Q: The target is a bacterial BcpO-related WXXGXW repeat protein, possibly a single domain of it, and the binder is a 76-residue minibinder.

Target sequence: MSRFKSLVLMVALAAFLSGMGTPAEAHGVIVVKTAPPPVKVVVRPARPFRGAVWIPGHWAWRHGHWVWVSGRWVKPRKGYVWVPGHWAKRPRGWVWIPGHWKRI

Starting binder: GEKDERRIEKILEEMLEDIEDFLELFGYYQEAAEEEDEEGAEQAKKDLKIAVASLRQSTEEHLEELEEIAEEMAAA

Computed backbone of the complex, before any changes:
């Protein structure tokens, strides 16, 4: 079995287990009590094709610590504009409001 | 090849991050609801509406990327 098929199976199993096997962590409240660090200054890779849209990187809270999730170039979505994600402070802690495409 | 495997691994990692982001927001909603924090729960529902749209859109994009890579590998 190629590494590709093994990786796909491992990711599918991990996603399944994460969605099913970590409701205790979700119920244990993955509520971030500390403010996110300042946005990491990184070199943005060159635009790979005309019209590519940059999705900025962001901090994510994983297993008790901050992890930087890299930015990426994506295809534009015709008739839409990208709305970047952001961290919002809520009374119970910080939440990540993910980015999304918004119809123009 | 090894290049294609790295591309696939990166896409799958991004998909997992998207799911984890959603689960964190869902957990916030669950806590607010359990604590009978009506204002917090209502705000979290608005946040979740955005998160559902985000997850759907990103999953569509990731699946398209995976399909392209699979076609390239089959053609090689």
């Amino acid at each position: 079995m190629s590494r590709f098929k093994s990786l796909v199976l491992m990711v599918a199993l991990a996603a399944f287990l994460s969605g099913m096997g970590t409701p205790a962590e979700a119920h244990g409240v993955i509520v971030v009590k500390t403010a996110p660090p300042p946005v990491k200054v990184v070199v943005r890779p060159a635009r790979p094709f005309r019209g590519a849209v940059w999705i900025p990187g962001h901090w994510a809270w994983r297993h008790g610590h901050w992890v930087w999730v890299s930015g990426r170039w994506v295809k534009p979505r015709k008739g839409y504009v990208w709305v970047p994600g952001h961290w919002a402070k809520r009374p119970r802690g910080w939440v990540w409001i993910p980015g999304h495409w918004k119809r123009i | 090849g090894e290049k294609d495997e790295r591309r696939i691994e990166k896409i799958l990692e991004e998909m997992l991050e998207d799911i984890e982001d959603f689960l964190e927001l869902f957990g916030y909603y669950q806590e607010a609801a359990e604590e009978e924090d009506e204002e917090g729960a209502e705000q979290a529902k608005k946040d979740l509406k955005i998160a559902v749209a985000s997850l759907r859109q990103s999953t569509e994009e990731h699946l398209e990327e995976l399909e392209e890579i699979a076609e390239e590998m089959a053609a090689a």

A: All structures here are computed, so every effect on binding is a prediction rather than a measurement.

Q: What does Gly40Asp, in the binder's second helix, do?

A: It brings a predicted gain. Gly40 has no steady contact with the target, whereas Asp40 packs against the target's loop residues Pro91 and Arg92. The pose shifts, and the binder's Asp37 loses its salt bridge to Arg92. An acidic side chain beside an arginine plausibly helps, and replacing flexible glycine may also steady the helix. This design becomes the reference.

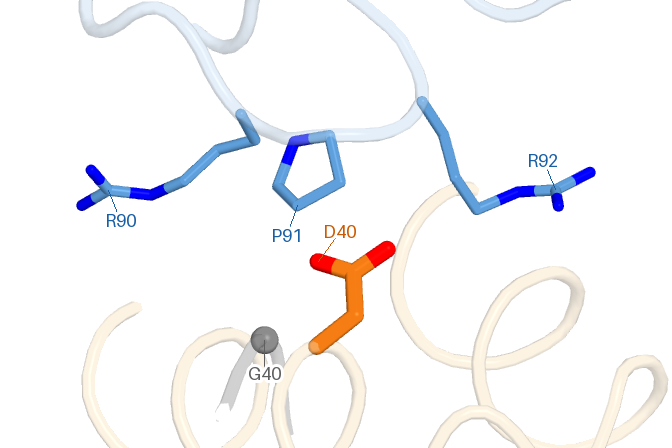
Gly40Asp beside target Arg90, Pro91 and Arg92, with the old side chain in gray, the new one in orange and target residues in blue. Here and below, any dashes link polar atoms that lie close in one sampled model; the text follows the consensus of the predictions, so the two can differ.

Q: How does Asp47Gln, further along that helix, compare?

A: The predicted loss is large. Asp47 forms a salt bridge with the target's Arg90 and packs against its Ile97, both on strands. With Gln47, the binder has no reliable placement on the target. Glutamine can hydrogen bond but is longer and neutral, which suggests that the charge or compact fit of aspartate matters. Asp47 stays.

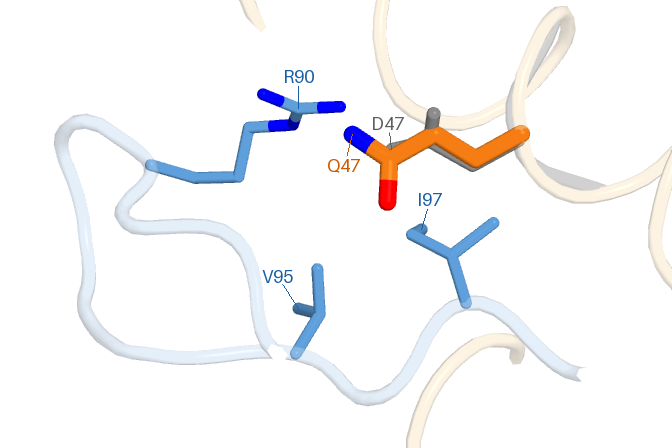
Asp47Gln laid onto the earlier design's pose, with target Arg90, Val95 and Ile97.

Q: And Asp47Trp at the same position?

A: This too gives a large predicted loss. The binding arrangement is again too uncertain to assign new contacts. Tryptophan could in principle stack on an arginine or cover an isoleucine, but it is bulky and, like glutamine, cannot make the salt bridge to the target's Arg90. Both results point toward a short acid here.

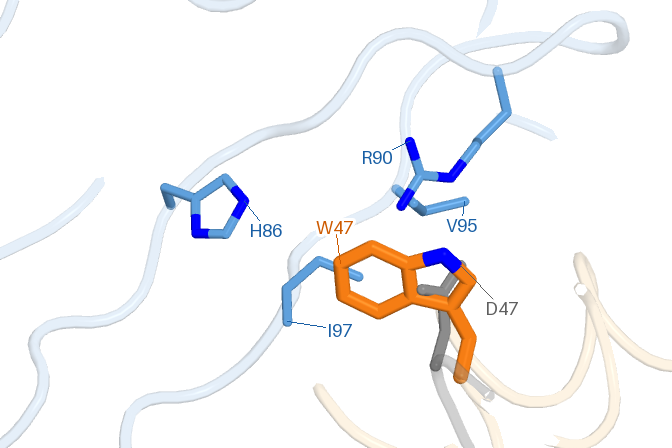
Asp47Trp laid onto the earlier design's pose, with target His86, Arg90, Val95 and Ile97.

Q: What about Glu31Ala in the first helix?

A: The prediction is essentially unchanged. Glu31 makes a salt bridge with the target's Arg92, while Ala31 simply packs against it. This charge pair appears dispensable, perhaps because other acidic binder residues lie nearby. The reference keeps Glu31.

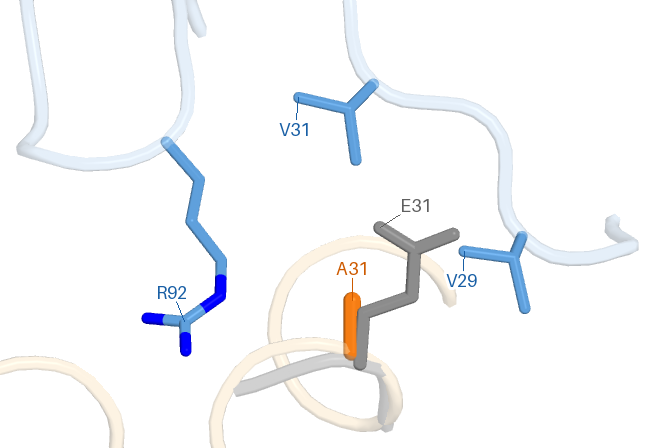
Glu31Ala with target Val29, Val31 and Arg92.

Q: How does Gly27Ala, one turn earlier, fare?

A: Neither a gain nor a loss is predicted. Gly27 grazes the target's Val29, and Ala27 grazes its Val31 instead, while the binder's Glu31 picks up packing against Arg92. Alanine generally suits a helix better than glycine, but its methyl group finds little to touch here. Gly27 remains.

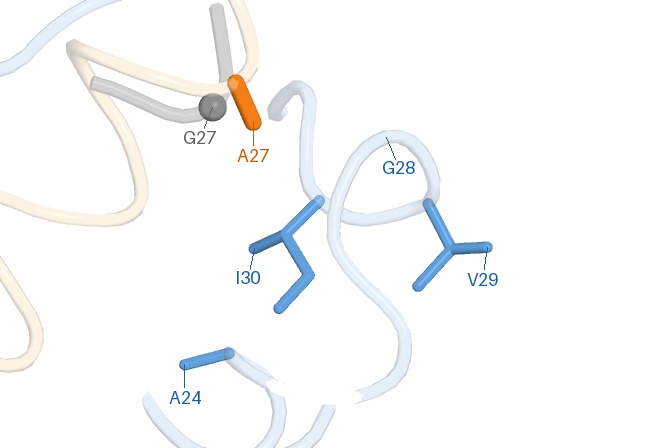
Gly27Ala with target Ala24, Gly28, Val29 and Ile30.

Q: What follows from Gln30Asn, also in the first helix?

A: Predicted binding holds level. Neither amide makes a lasting contact with the target, so shortening the side chain has no evident interaction to disturb. The replacement is not kept.

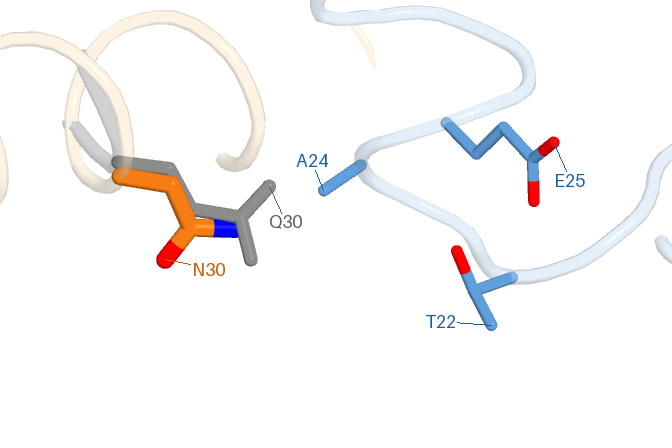
Gln30Asn with target Thr22, Ala24 and Glu25.

Q: What happens with Ser54Glu in the second helix?

A: A large predicted loss results. Ser54 packs against the target's Pro98 and hydrogen bonds to the backbone of its Gly99. With Glu54, no dependable pose emerges. Serine's short hydroxyl side chain suits a close approach to this loop. Glutamate probably needs more room, and its carboxylate cannot donate a hydrogen bond. Ser54 stays.

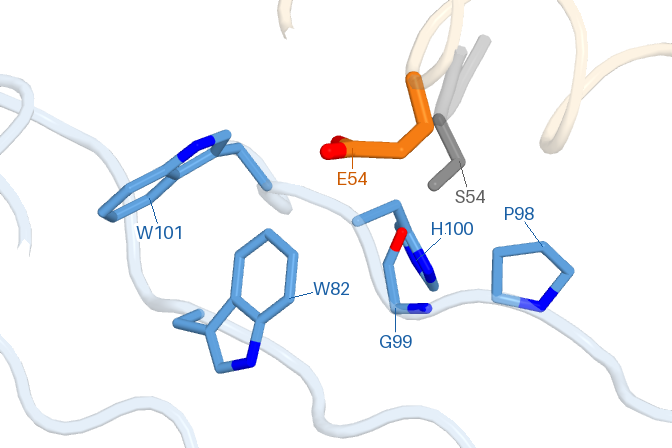
Ser54Glu with target Trp82, Pro98, Gly99, His100 and Trp101.

Q: And Glu65Asp, further down the same helix?

A: It makes no appreciable predicted difference. Glu65 has no stable partner, whereas Asp65 forms a salt bridge with the target's Lys75, and the binder's Glu31 gains packing against Arg92. A charge pair at the edge of an interface competes with water, which may explain why it adds so little. The reference retains Glu65.

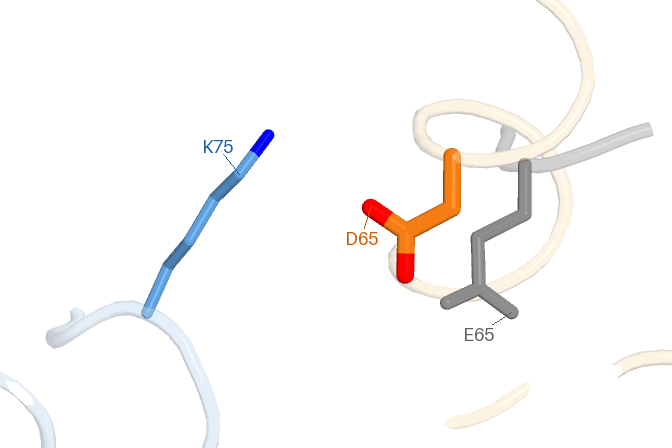
Glu65Asp with target Lys75.

Q: Back in the first helix, what does Glu24Ser do?

A: The outcome is a predicted gain. Glu24 forms a salt bridge with the target's Arg62; Ser24 gives that up and only brushes the target's Ile30. The binder's Glu17 trades a hydrogen bond to the Arg62 backbone for packing against that residue, Glu20 stops packing there, and Glu31 gains packing against Arg92.

These contacts do not clearly explain the gain. One possibility is that serine relieves crowding among the acids around Arg62, which still pairs with the binder's Asp21. This design, carrying Asp40 and Ser24, becomes the reference.

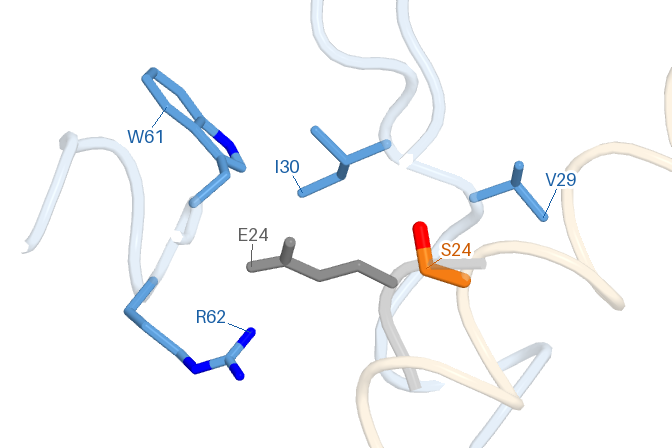
Glu24Ser with target Val29, Ile30, Trp61 and Arg62.

Q: How does the charge reversal Glu14Arg, in the same helix, turn out?

A: Predicted binding stays about the same. Glu14 pairs with the target's Arg72 in the starting design but has no steady contact in the reference. Arg14 packs against Arg72, bringing like charges close together. Arginines can stack, so packing may offset repulsion. Glu14 is retained.

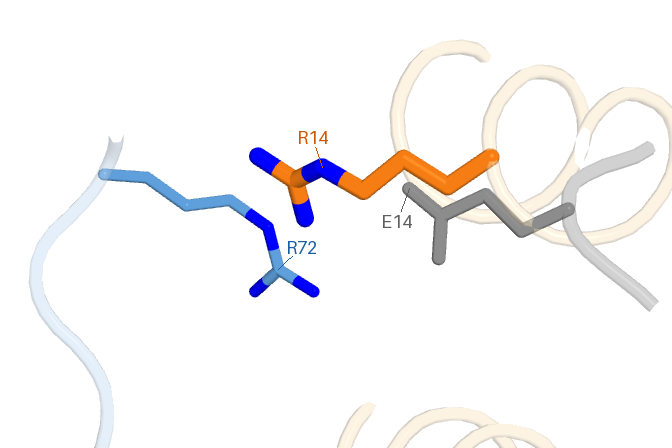
Glu14Arg with target Arg72.

Q: What about Ala51Phe in the second helix?

A: That produces a large predicted loss. Both Ala51 and Phe51 pack against the target's Pro98, but with phenylalanine the pose shifts. The binder's Asp21 loses its salt bridge to Arg62 and its packing on Trp96, touching Pro98 instead, and Glu17 comes away from Arg62. Glu14 gains packing and a salt bridge with the target's Arg72, evidently too little to compensate. The ring seems to displace the binder from a fit that alanine allows, so Ala51 stays.

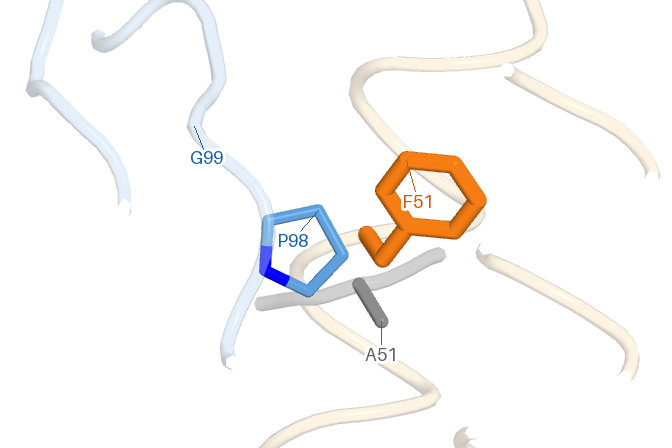
Ala51Phe with target Pro98 and Gly99.

Q: What is the effect of Glu9Arg, early in the first helix?

A: No real change is predicted. Glu9 makes a salt bridge with the target's Arg3, while Arg9 has no consistent partner. Elsewhere, the binder's Ile19 gains packing against the target's Val11. The Arg3 pairing appears optional, though the new packing could mask a small cost. The reference keeps Glu9.

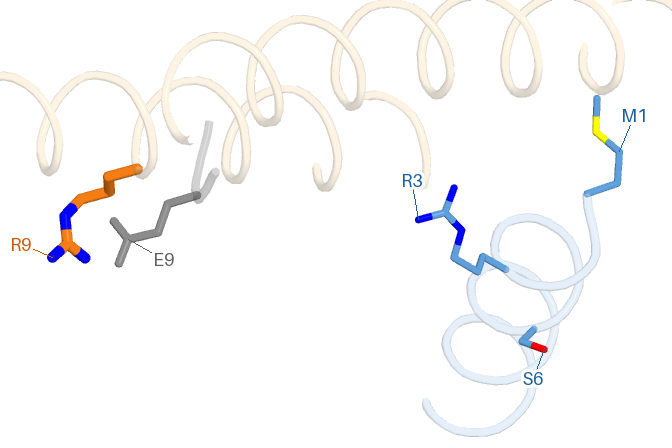
Glu9Arg with target Met1, Arg3 and Ser6.

Q: How does Glu31Ala behave now that Ser24 is present?

A: Once again the prediction is neutral. Glu31 both packs against the target's Arg92 and forms a salt bridge with it; Ala31 keeps only the packing, and the pose shifts. The charge thus seems unnecessary in either background, but removing it offers no advantage, and Glu31 remains.

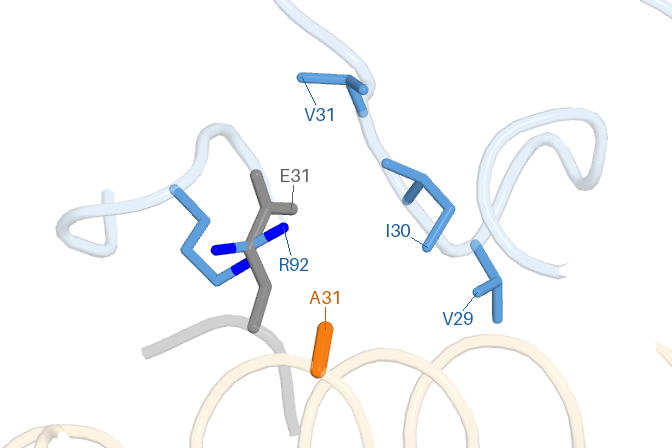
Glu31Ala with target Val29, Ile30, Val31 and Arg92.

Q: And Ser58Ala in the second helix?

A: There is no predicted gain or loss to speak of. Neither residue holds a contact with the target, although the binder's Glu31 loses its packing against Arg92. Unlike Ser54 one turn earlier, this serine has no target partner for its hydroxyl, which probably makes it replaceable. The reference is unchanged.

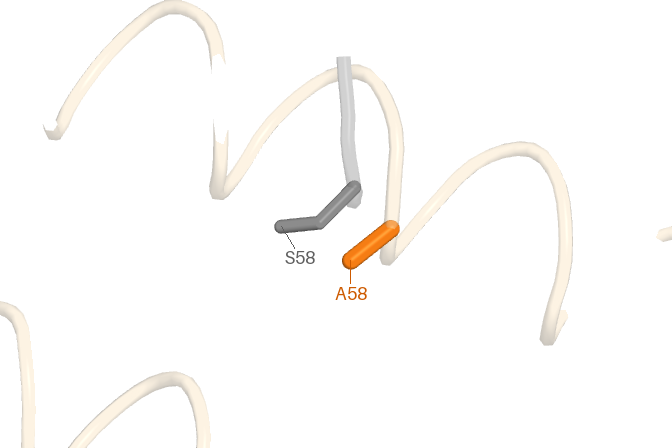
Ser58Ala, with no target residue close enough to be drawn.

Q: What comes of Ile19Thr in the first helix?

A: The design is predicted to bind much as the reference does. Neither Ile19 nor the smaller, more polar Thr19 steadily engages the target, so the interface appears indifferent to the swap. Ile19 is kept.

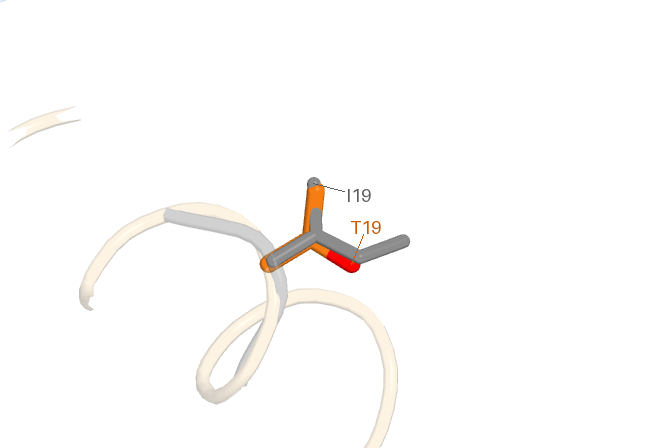
Ile19Thr with the old binder laid onto the new pose and no target residue close enough to be drawn.

Q: How does Gln30Ile, in that same helix, compare?

A: It comes out even in the predictions. Gln30 now lightly touches the target's Ala24, while Ile30 makes no steady contact, and the binder's Glu31 loses packing against Arg92. With asparagine also neutral, this position seems too peripheral for polarity to matter much. Gln30 stays.

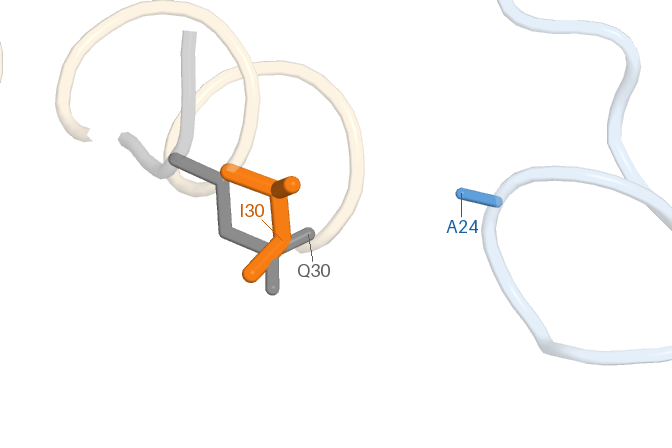
Gln30Ile with target Ala24.

Q: What does Glu2Lys, at the start of the binder, do?

A: It leaves predicted binding about where it was. The pose shifts, but neither Glu2 nor Lys2 has a persistent target contact, so the reversed charge appears to matter little. It is not adopted.

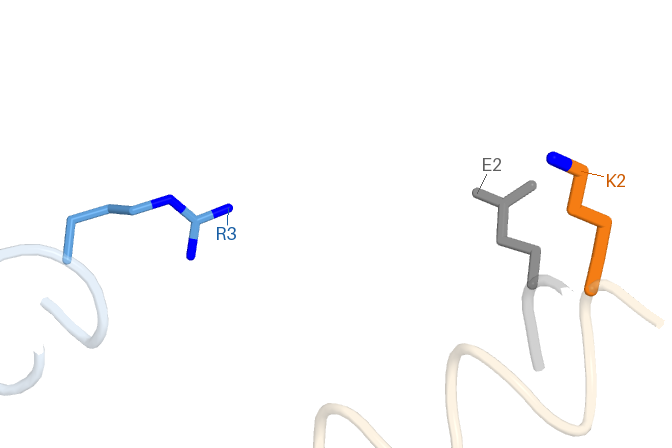
Glu2Lys with target Arg3.

Q: Which design is best overall?

A: The reference carrying Gly40Asp and Glu24Ser, which shows a large predicted gain over the start and a confidently modeled interface. In this complex, the binder's Asp40 and Asp37 both form salt bridges with the target's Arg92.

Final binder: GEKDERRIEKILEEMLEDIEDFLSLFGYYQEAAEEEDEEDAEQAKKDLKIAVASLRQSTEEHLEELEEIAEEMAAA

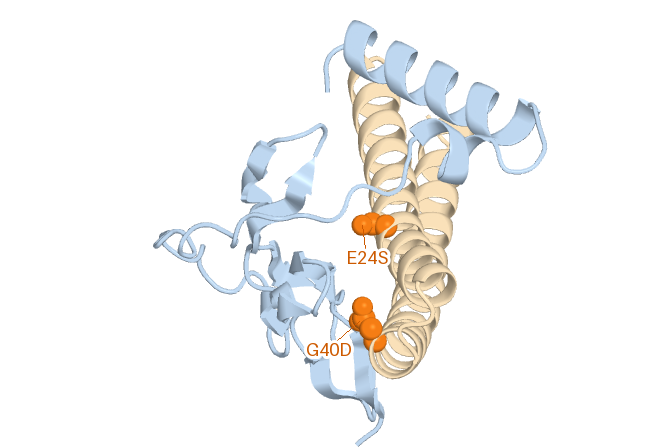
The whole final complex, with the target in pale blue, the binder in pale orange and side chains that differ from the start as orange spheres.

Q: What does this target want from a binder?

A: The predictions favor well-placed acids facing its arginines, with small residues where the helices approach closely. On the binder's second helix, that means a short acid at 47 for target Arg90, alanine at 51 against Pro98, and serine at 54 for the Gly99 backbone. Aspartate is favored over glycine at 40, beside Pro91 and Arg92, and serine over glutamate at 24 on the first helix.

Other modeled contacts fill out the interface, though no replacement tests them directly. The binder's Asp21 pairs with Arg62 and packs on Trp96, while Glu60 and Glu61 pair with Arg77. Its Leu25, Tyr28 and Ile50 supply nonpolar packing around Val95 and Ile97, and Tyr28 and Gln57 hydrogen bond to the backbone of the target's Arg92 and Trp101, respectively.

The predictions argue against larger, uncharged residues at binder position 47, a bulky ring at 51 and a long acid at 54. They also give no reason to collect salt bridges for their own sake: adding one at 65 or removing one at 9 or 31 changes little, and the design that gives one up at 24 is predicted to bind better.